# Side-chain changes in a minibinder against a Streptomyces DUF4303 protein

The target was a DUF4303 domain-containing protein from Streptomyces, and the starting design was a 64-residue minibinder.

Target sequence: MSFDWAGLEQAVQDQLTGFVRRMRAEHPDDRLYAAALHAFHAETGSVIAWPLVGVAGERAVASAAGDRFTPGELRWSPADWPWQLDPGPAEDAWAARLEEAATADGGRRWEPVHARYLRTVVPPCPWARAPAS

Starting design: MSKLKIIIELNSIRLERGKYKAQLIKDKSGNIFKILEFDNDDDDDEVLEAIKEIPEEAARRKSQ

Predicted structure:
């Protein structure tokens, strides 16, 4: 099964760049300091979800921290940032093609597909090469 | 020319080159985050290029 890994990489990079530009445009009074990709944990054989893109602004993060976090805790906790890009139909189509690849051959393709997915969306991830422990 | 600094910790890798920083973090639930630090005043093309270059150089160093 031939999966378009270069296309996946480009799609993720386009989301990252586009979301940074969008947040700068929508929040000109904030000071952006980071962007992040969140690759969800996936148990062997489970669905490999589309990664979430997040962007951090100093004011937005400080305002969202409330009493749950110190400012330092939320600063580097992208899963809890207020600005995250929801996947749309194009990302859903990518996720469906990825699931098809991962479930091929009675599910025997899951681990190599998942490892390649991680190398594609969050390089240079050292955990992408390790077998399931 | 800024040198790439790589700092390896138990559940994270930090990558630094000049004013640009990246982190790869694995949380307790097994989620992996790639966090790319930049300045709001930077040009978008510079931010994207620096973010891309830092991970590529780190991958090259690890394969050596």
């Amino acid at each position: 099964m031939s999966f378009d890994w270069a296309g996946l990489e480009q799609a993720v990079q386009d989301q990252l760049t586009g979301f940074v530009r969008r947040m700068r445009a929508e929040h000109p009074d904030d000071r952006l300091y980071a962007a992040a990709l969140h690759a969800f944990h996936a148990e062997t054989g489970s669905v490999i979800a589309w990664p979430l893109v997040g962007v951090a602004g100093e004011r937005a993060v400080a305002s969202a921290a409330g009493d749950r976090f110190t400012p330092g805790e939320l600063r580097w906790s992208p899963a809890d940032w207020p600005w995250q890009l929801d996947p749309g139909p194009a990302e859903d189509a990518w996720a469906a093609r990825l699931e098809e690849a991962a479930t091929a051959d009675g599910g025997r393709r899951w681990e190599p597909v998942h490892a390649r997915y991680l190398r594609t969306v969050v390089p240079p991830c050292p955990w992408a090469r390790a077998p399931a422990s | 020319m800024s040198k790439l600094k790589i700092i390896i910790e138990l559940n994270s890798i930090r990558l630094e080159r000049g004013k640009y920083k990246a982190q790869l973090i694995k949380d307790k639930s097994g989620n992996i985050f790639k966090i790319l630090e930049f300045d709001n005043d930077d040009d978008d093309d510079e931010v994207l290029e620096a973010i891309k270059e830092i991970p590529e150089e780190a991958a090259r160093r690890k394969s050596q």

All structures and binding effects described here were predicted by computation, and none was measured.

The binder laid its fourth strand alongside a target strand. Binder Ile32, Lys34, Leu36 and the loop residue Phe38 formed backbone hydrogen bonds with target Ala39, Leu37, Ala35 and Tyr33, respectively. Between them, binder Phe33, Ile35 and Glu37 covered a target surface that included His38, Trp76 and Pro78. Farther along, binder Asp41 and Asp44 made salt bridges with target Arg31 and Arg24.

Each mutant was compared with the parent sequence, meaning the best design up to that point.

## F33V/D39S/L48Y

F33V/D39S/L48Y was predicted to diminish binding greatly and was set aside. Binder Phe33 had rested against target His38, Pro78 and Ala79, whereas Asp39 in the binder's loop and Leu48 in its helix only grazed the target. Valine may have been too short to cover that patch, but the mutant could not be placed reliably, and the changes were not separated.

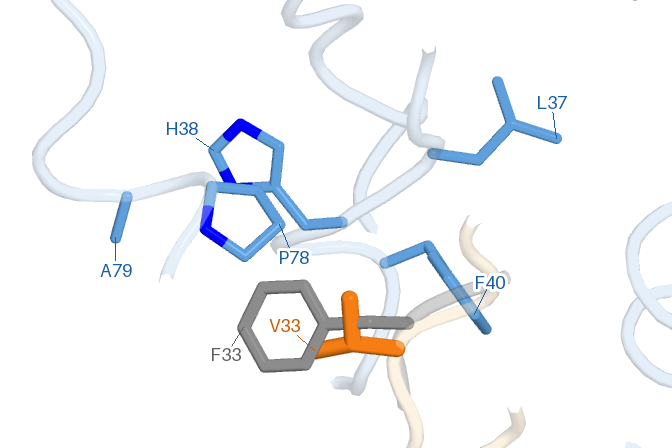
F33V, with the old side chain in gray, the new one in orange, and target residues including His38, Pro78 and Ala79 in blue. These views use one predicted model apiece and draw its polar contacts as dashes; a bond that most other predictions lack is treated as absent in the text.

## F38K

The F38K mutant was expected to be a much weaker binder and was not kept. No dependable model of the complex emerged. Binder Phe38 had lain against the largely nonpolar target stretch from Leu32 to Ala35, where a lysine would probably have had to shed water from its charged tip with little compensation.

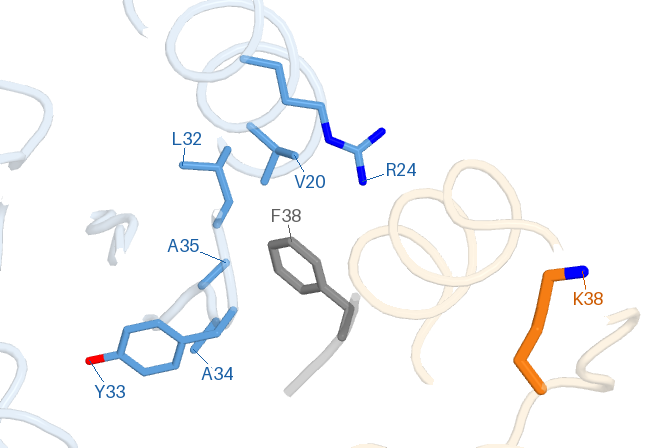
F38K, overlaid on the earlier pose beside target Val20, Arg24 and Leu32 through Ala35.

## Q23Y/F38Q

Q23Y/F38Q was predicted to diminish binding sharply, leaving the parent sequence in place. Binder Gln23, on the third strand, had only brushed target Trp76. Glutamine at binder position 38 offered a polar amide to a nonpolar site, a plausible reason why no convincing complex was found, although the new tyrosine could also have contributed.

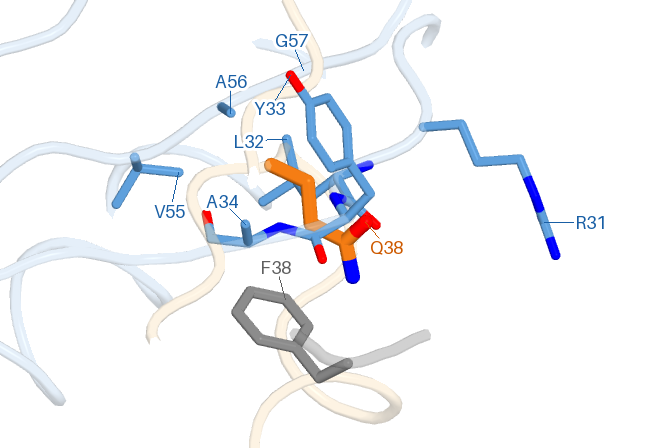
F38Q, overlaid on the earlier pose near target Arg31, Leu32, Tyr33 and Ala34.

## S29N/I35Y

With S29N/I35Y, the design was expected to be a far weaker binder, and both changes were dropped. Binder Ser29, in a loop, had made marginal contact with target His41, while Ile35 sat against target Ala36, Trp76 and Pro78. A tyrosine ring may have been too bulky there for the strands to pair, though the mutant's position was too uncertain to show this.

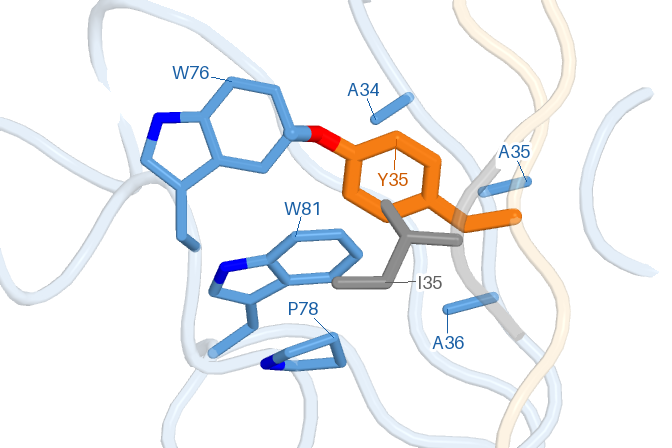
I35Y among target Ala36, Trp76, Pro78 and Trp81.

## F38L/A59F

F38L/A59F was predicted to boost binding and became the parent sequence. Binder Leu38 kept the contacts with target Leu32 through Ala35, including the backbone bond to Tyr33, and also reached Pro126. The binder shifted, bringing its Leu36 against target Cys125 and parting its Asn40 from target Leu32.

Leucine apparently supplied the nonpolar surface that lysine and glutamine could not. Position 59, in the binder's helix, had no persistent contact before or after, but neither change could be credited alone.

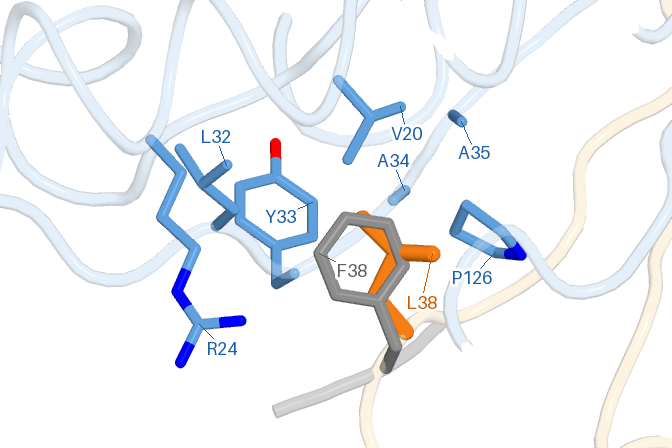
F38L with target Val20, Leu32 through Ala35, and Pro126.

## L48Y

L48Y alone was predicted to leave binding about the same and was not adopted. Binder Leu48 had skimmed target Pro123 and Pro124. In a shifted pose, the tyrosine leaned on target Arg21, while binder Leu36 lost target Cys125, so gain and loss may have cancelled.

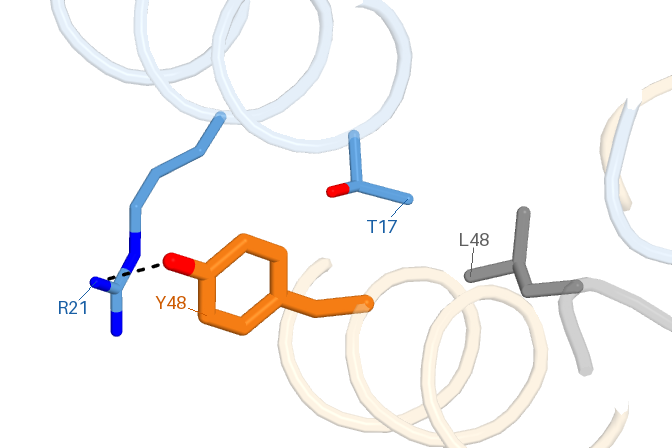
L48Y near target Thr17 and Arg21, with the old binder overlaid on the new pose.

## F33L/D43M

The F33L/D43M mutant was expected to be a much weaker binder and was discarded. Its placement on the target was unresolved. Leucine kept binder position 33 hydrophobic but lacked the flat ring that had met target His38, Pro78 and Ala79. That loss seemed the likelier cause, since the binder's loop residue Asp43 had scarcely reached target Cys125 and Ala128.

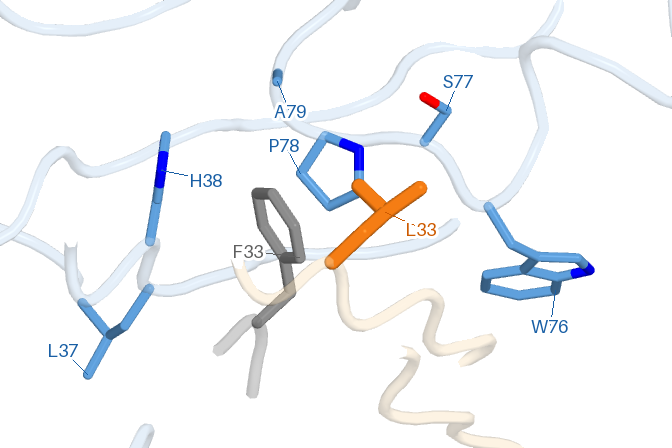
F33L, overlaid on the earlier pose beside target His38, Trp76, Pro78 and Ala79.

## F33M

F33M by itself was predicted to diminish binding severely, so Phe33 stayed. This single change left the binder without a credible bound arrangement. At this stage the interface seemed to depend on a rigid aromatic face against target His38, Pro78 and Ala79, which flexible methionine could not provide.

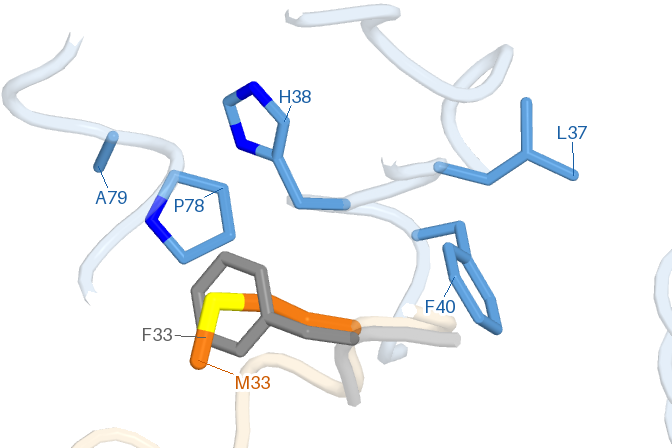
F33M beside target His38, Phe40, Pro78 and Ala79.

## E37D/I51T

E37D/I51T was expected to give a far weaker binder and was not carried forward. Binder Glu37 had lain against target Trp76, and Ile51, in the binder's helix, against target Val122. Both replacements were smaller and offered less nonpolar surface. Without a trustworthy structure, their shares in the loss remained unclear.

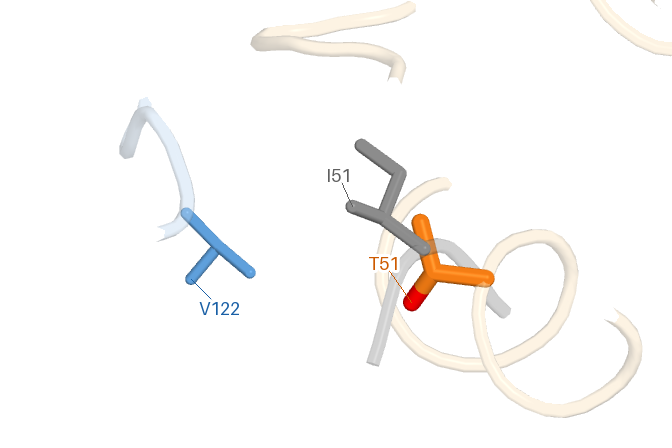
I51T, overlaid on the earlier pose next to target Val122.

## D44I

D44I was predicted to boost binding and entered the parent sequence. Binder Asp44, in the helix, had by then lost its original salt bridge and had no stable partner. Isoleucine settled against Thr17 and Val20 on a target helix, whose methyl groups probably suited a hydrocarbon better than a carboxylate.

The binder also moved. Its Ile13 gained contact with target Pro126 and its Leu24 with target Pro124 and Trp127, while its Leu36 left target Cys125.

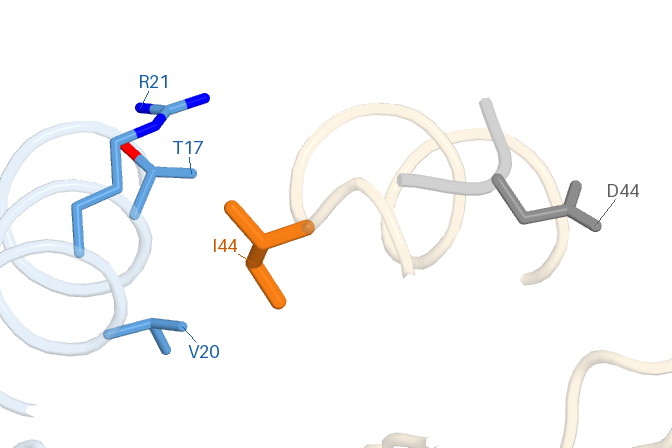
D44I near target Thr17, Val20 and Arg21, with the old binder overlaid on the new pose.

## F59M

F59M made little difference to predicted binding, and Phe59 was retained. In the parent sequence, binder Phe59 and Ile54 had come to touch target Pro124. Methionine found no lasting partner and the Ile54 contact also disappeared, suggesting that these contacts contributed little.

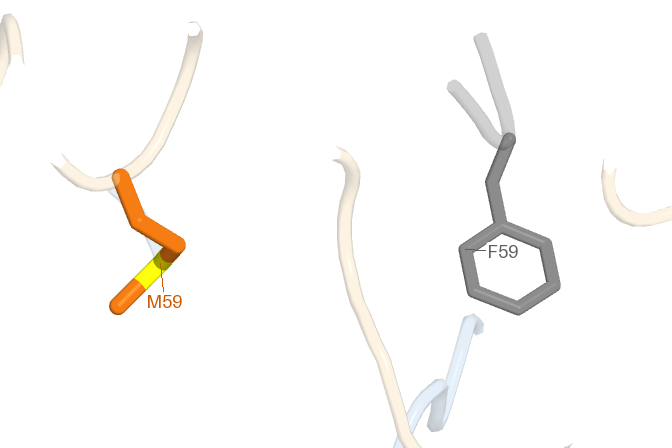
F59M, with the old binder overlaid on the new pose and no target residue near enough to draw.

## I35F/I44N/K52S

I35F/I44N/K52S was predicted to diminish binding greatly and was rejected. It put a ring where binder Ile35 had fitted against target Ala36, Trp76 and Pro78, and an amide where Ile44 had met target Thr17 and Val20. It also removed Lys52 from the binder's helix, a residue that had formed a salt bridge with target Glu9 and touched Gln13. Any of these could explain the lack of a well-defined complex, although the result echoed that with tyrosine at position 35.

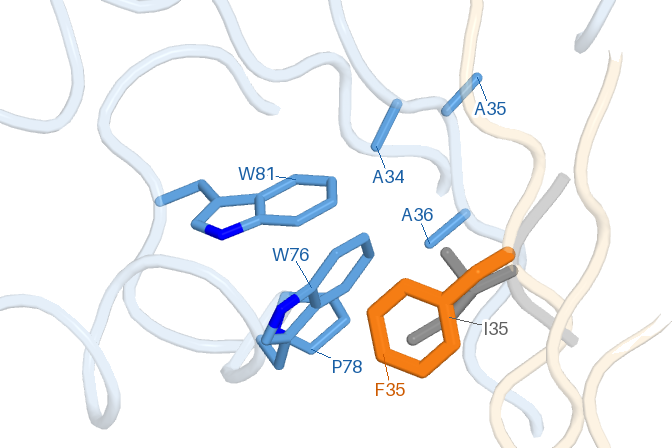
I35F among target Ala36, Trp76, Pro78 and Trp81.

## L24V/D41K

The L24V/D41K mutant was expected to bind about as well as the parent sequence, which was kept. On the binder's third strand, the shorter Val24 held target Trp127 but lost Pro124. Binder loop position 41 only grazed target Arg24 with either charge. New hydrogen bonds from binder Asp39 and Asn40 may have offset the separation of binder Leu48 and Lys52 from target Gln13.

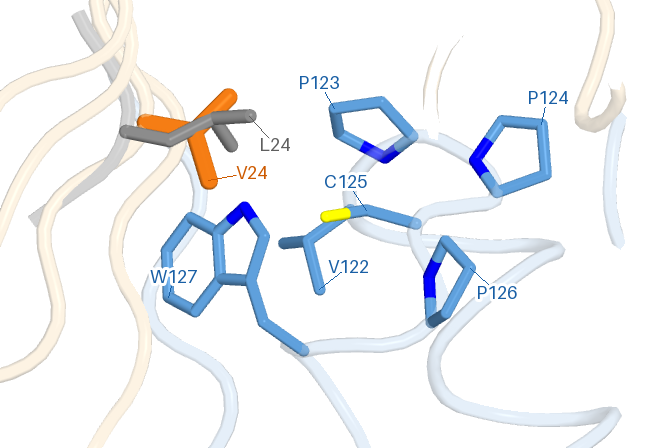
L24V alongside target Val122 through Trp127.

## L48Y/I54Y

L48Y/I54Y was expected to yield a stronger binder, and both helix changes were carried forward. Binder Leu48 had touched target Gln13 and Leu16, and tyrosine kept only Gln13. Binder Tyr54 gave up the contact Ile54 had made with target Pro124.

Elsewhere, binder Leu36 and Ile44 closed onto target Leu16 and the Asn40 backbone bonded to target Arg24, while binder Lys52 left target Gln13. The benefit may thus have been indirect, as the tyrosines' own contacts did not explain it.

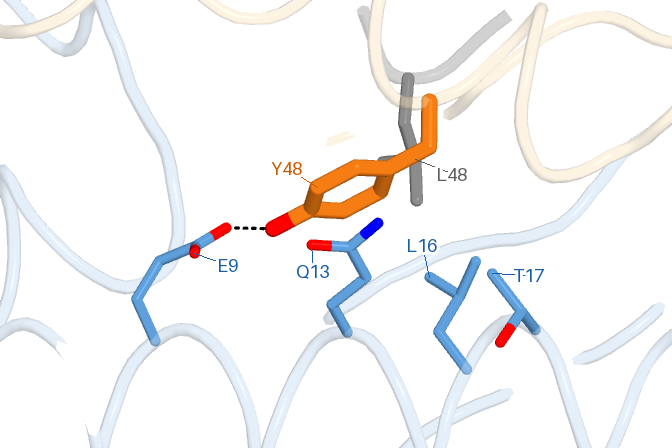
L48Y with target Glu9, Gln13, Leu16 and Thr17.

## F33M in the later parent sequence

F33M was now predicted to leave binding essentially unchanged, and it was not adopted. Binder Met33 retained target His38 and Pro78 but lost Ala79, and binder Leu36 slipped off target Leu16. The contrast with the earlier F33M mutant suggested that the intervening helix changes had made the interface less reliant on the ring.

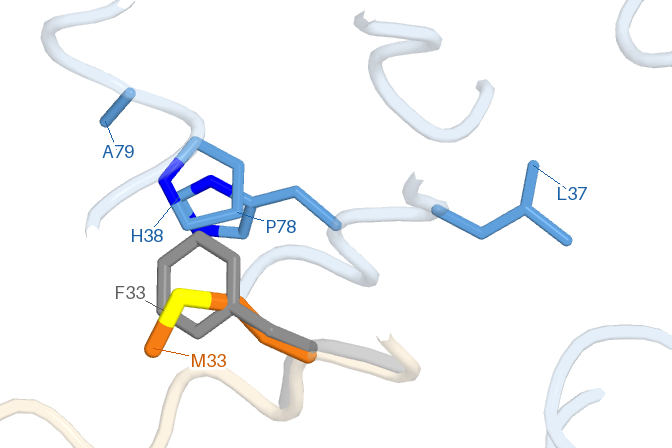
F33M beside target Leu37, His38, Pro78 and Ala79.

## E37D

The E37D mutant was expected to be neither a clearly stronger nor a clearly weaker binder, so Glu37 remained. The shorter aspartate largely withdrew from target Trp76, and binder Gln23 and Leu36 lost target Trp76 and Leu16, respectively. In exchange, binder Tyr54 hydrogen-bonded to target Glu9 and binder Pro55 met target Pro124. This tolerance cast suspicion on I51T in the earlier pair, although the parent sequence had since changed.

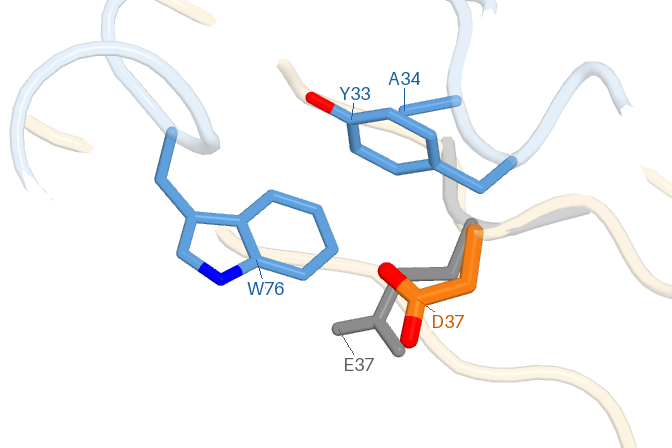
E37D near target Tyr33, Ala34 and Trp76.

## L10E/P55F/F59A

L10E/P55F/F59A was predicted to boost binding and was accepted. In the binder's helix, Pro55 had touched target Arg119, whereas Phe55 lay against target Pro123. Binder Ala59 gave up the contact of Phe59 with target Pro126 and only brushed Pro124. Binder loop position 10 had no consistent contact in either form.

Binder Lys34 gained target Leu37 and a hydrogen bond to the Val121 backbone, and binder Leu24 reached target Cys125, while binder Leu15 and Ile32 lost some packing. Removing a proline may have steadied the helix, and aromatic rings pack well against prolines, but no change was tested alone.

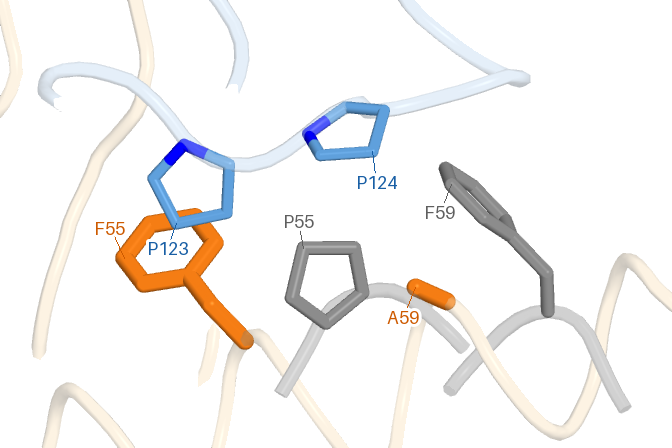
F59A and P55F near target Pro123 and Pro124, with the old binder overlaid on the new pose.

## L10E/F38L/D44I/L48Y/I54Y/P55F in combination

That mutant was the best design overall. It was expected to be a far stronger binder than the start, and its interface was modelled with confidence.

Final sequence: MSKLKIIIEENSIRLERGKYKAQLIKDKSGNIFKILELDNDDDIDEVYEAIKEYFEEAARRKSQ

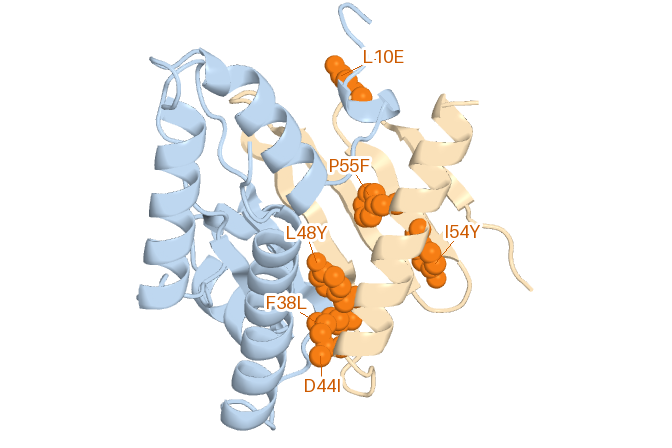
The whole final complex, with the target in pale blue, the binder in pale orange, and side chains that differ from the start as orange spheres.

## What this target wants from a binder

The predictions favored a binder strand paired with target Tyr33 through Ala39 and supported by closely fitting nonpolar side chains. Phenylalanine was the most dependable residue at binder position 33, with methionine tolerated only in a later design. Position 35 favored isoleucine against target Trp76 and Pro78, and position 38 a hydrophobic residue such as leucine.

On the binder's helix, the clearest preference was for isoleucine at position 44, facing target Thr17 and Val20. Tyr48, Tyr54 and Phe55 were favored only as parts of combinations, while binder positions 24, 37, 41 and 59 tolerated some variation.

The predictions argued against polar or charged residues at binder position 38 and, less certainly because other changes accompanied them, against aromatic rings at 35, valine or leucine at 33, asparagine at 44 and threonine at 51.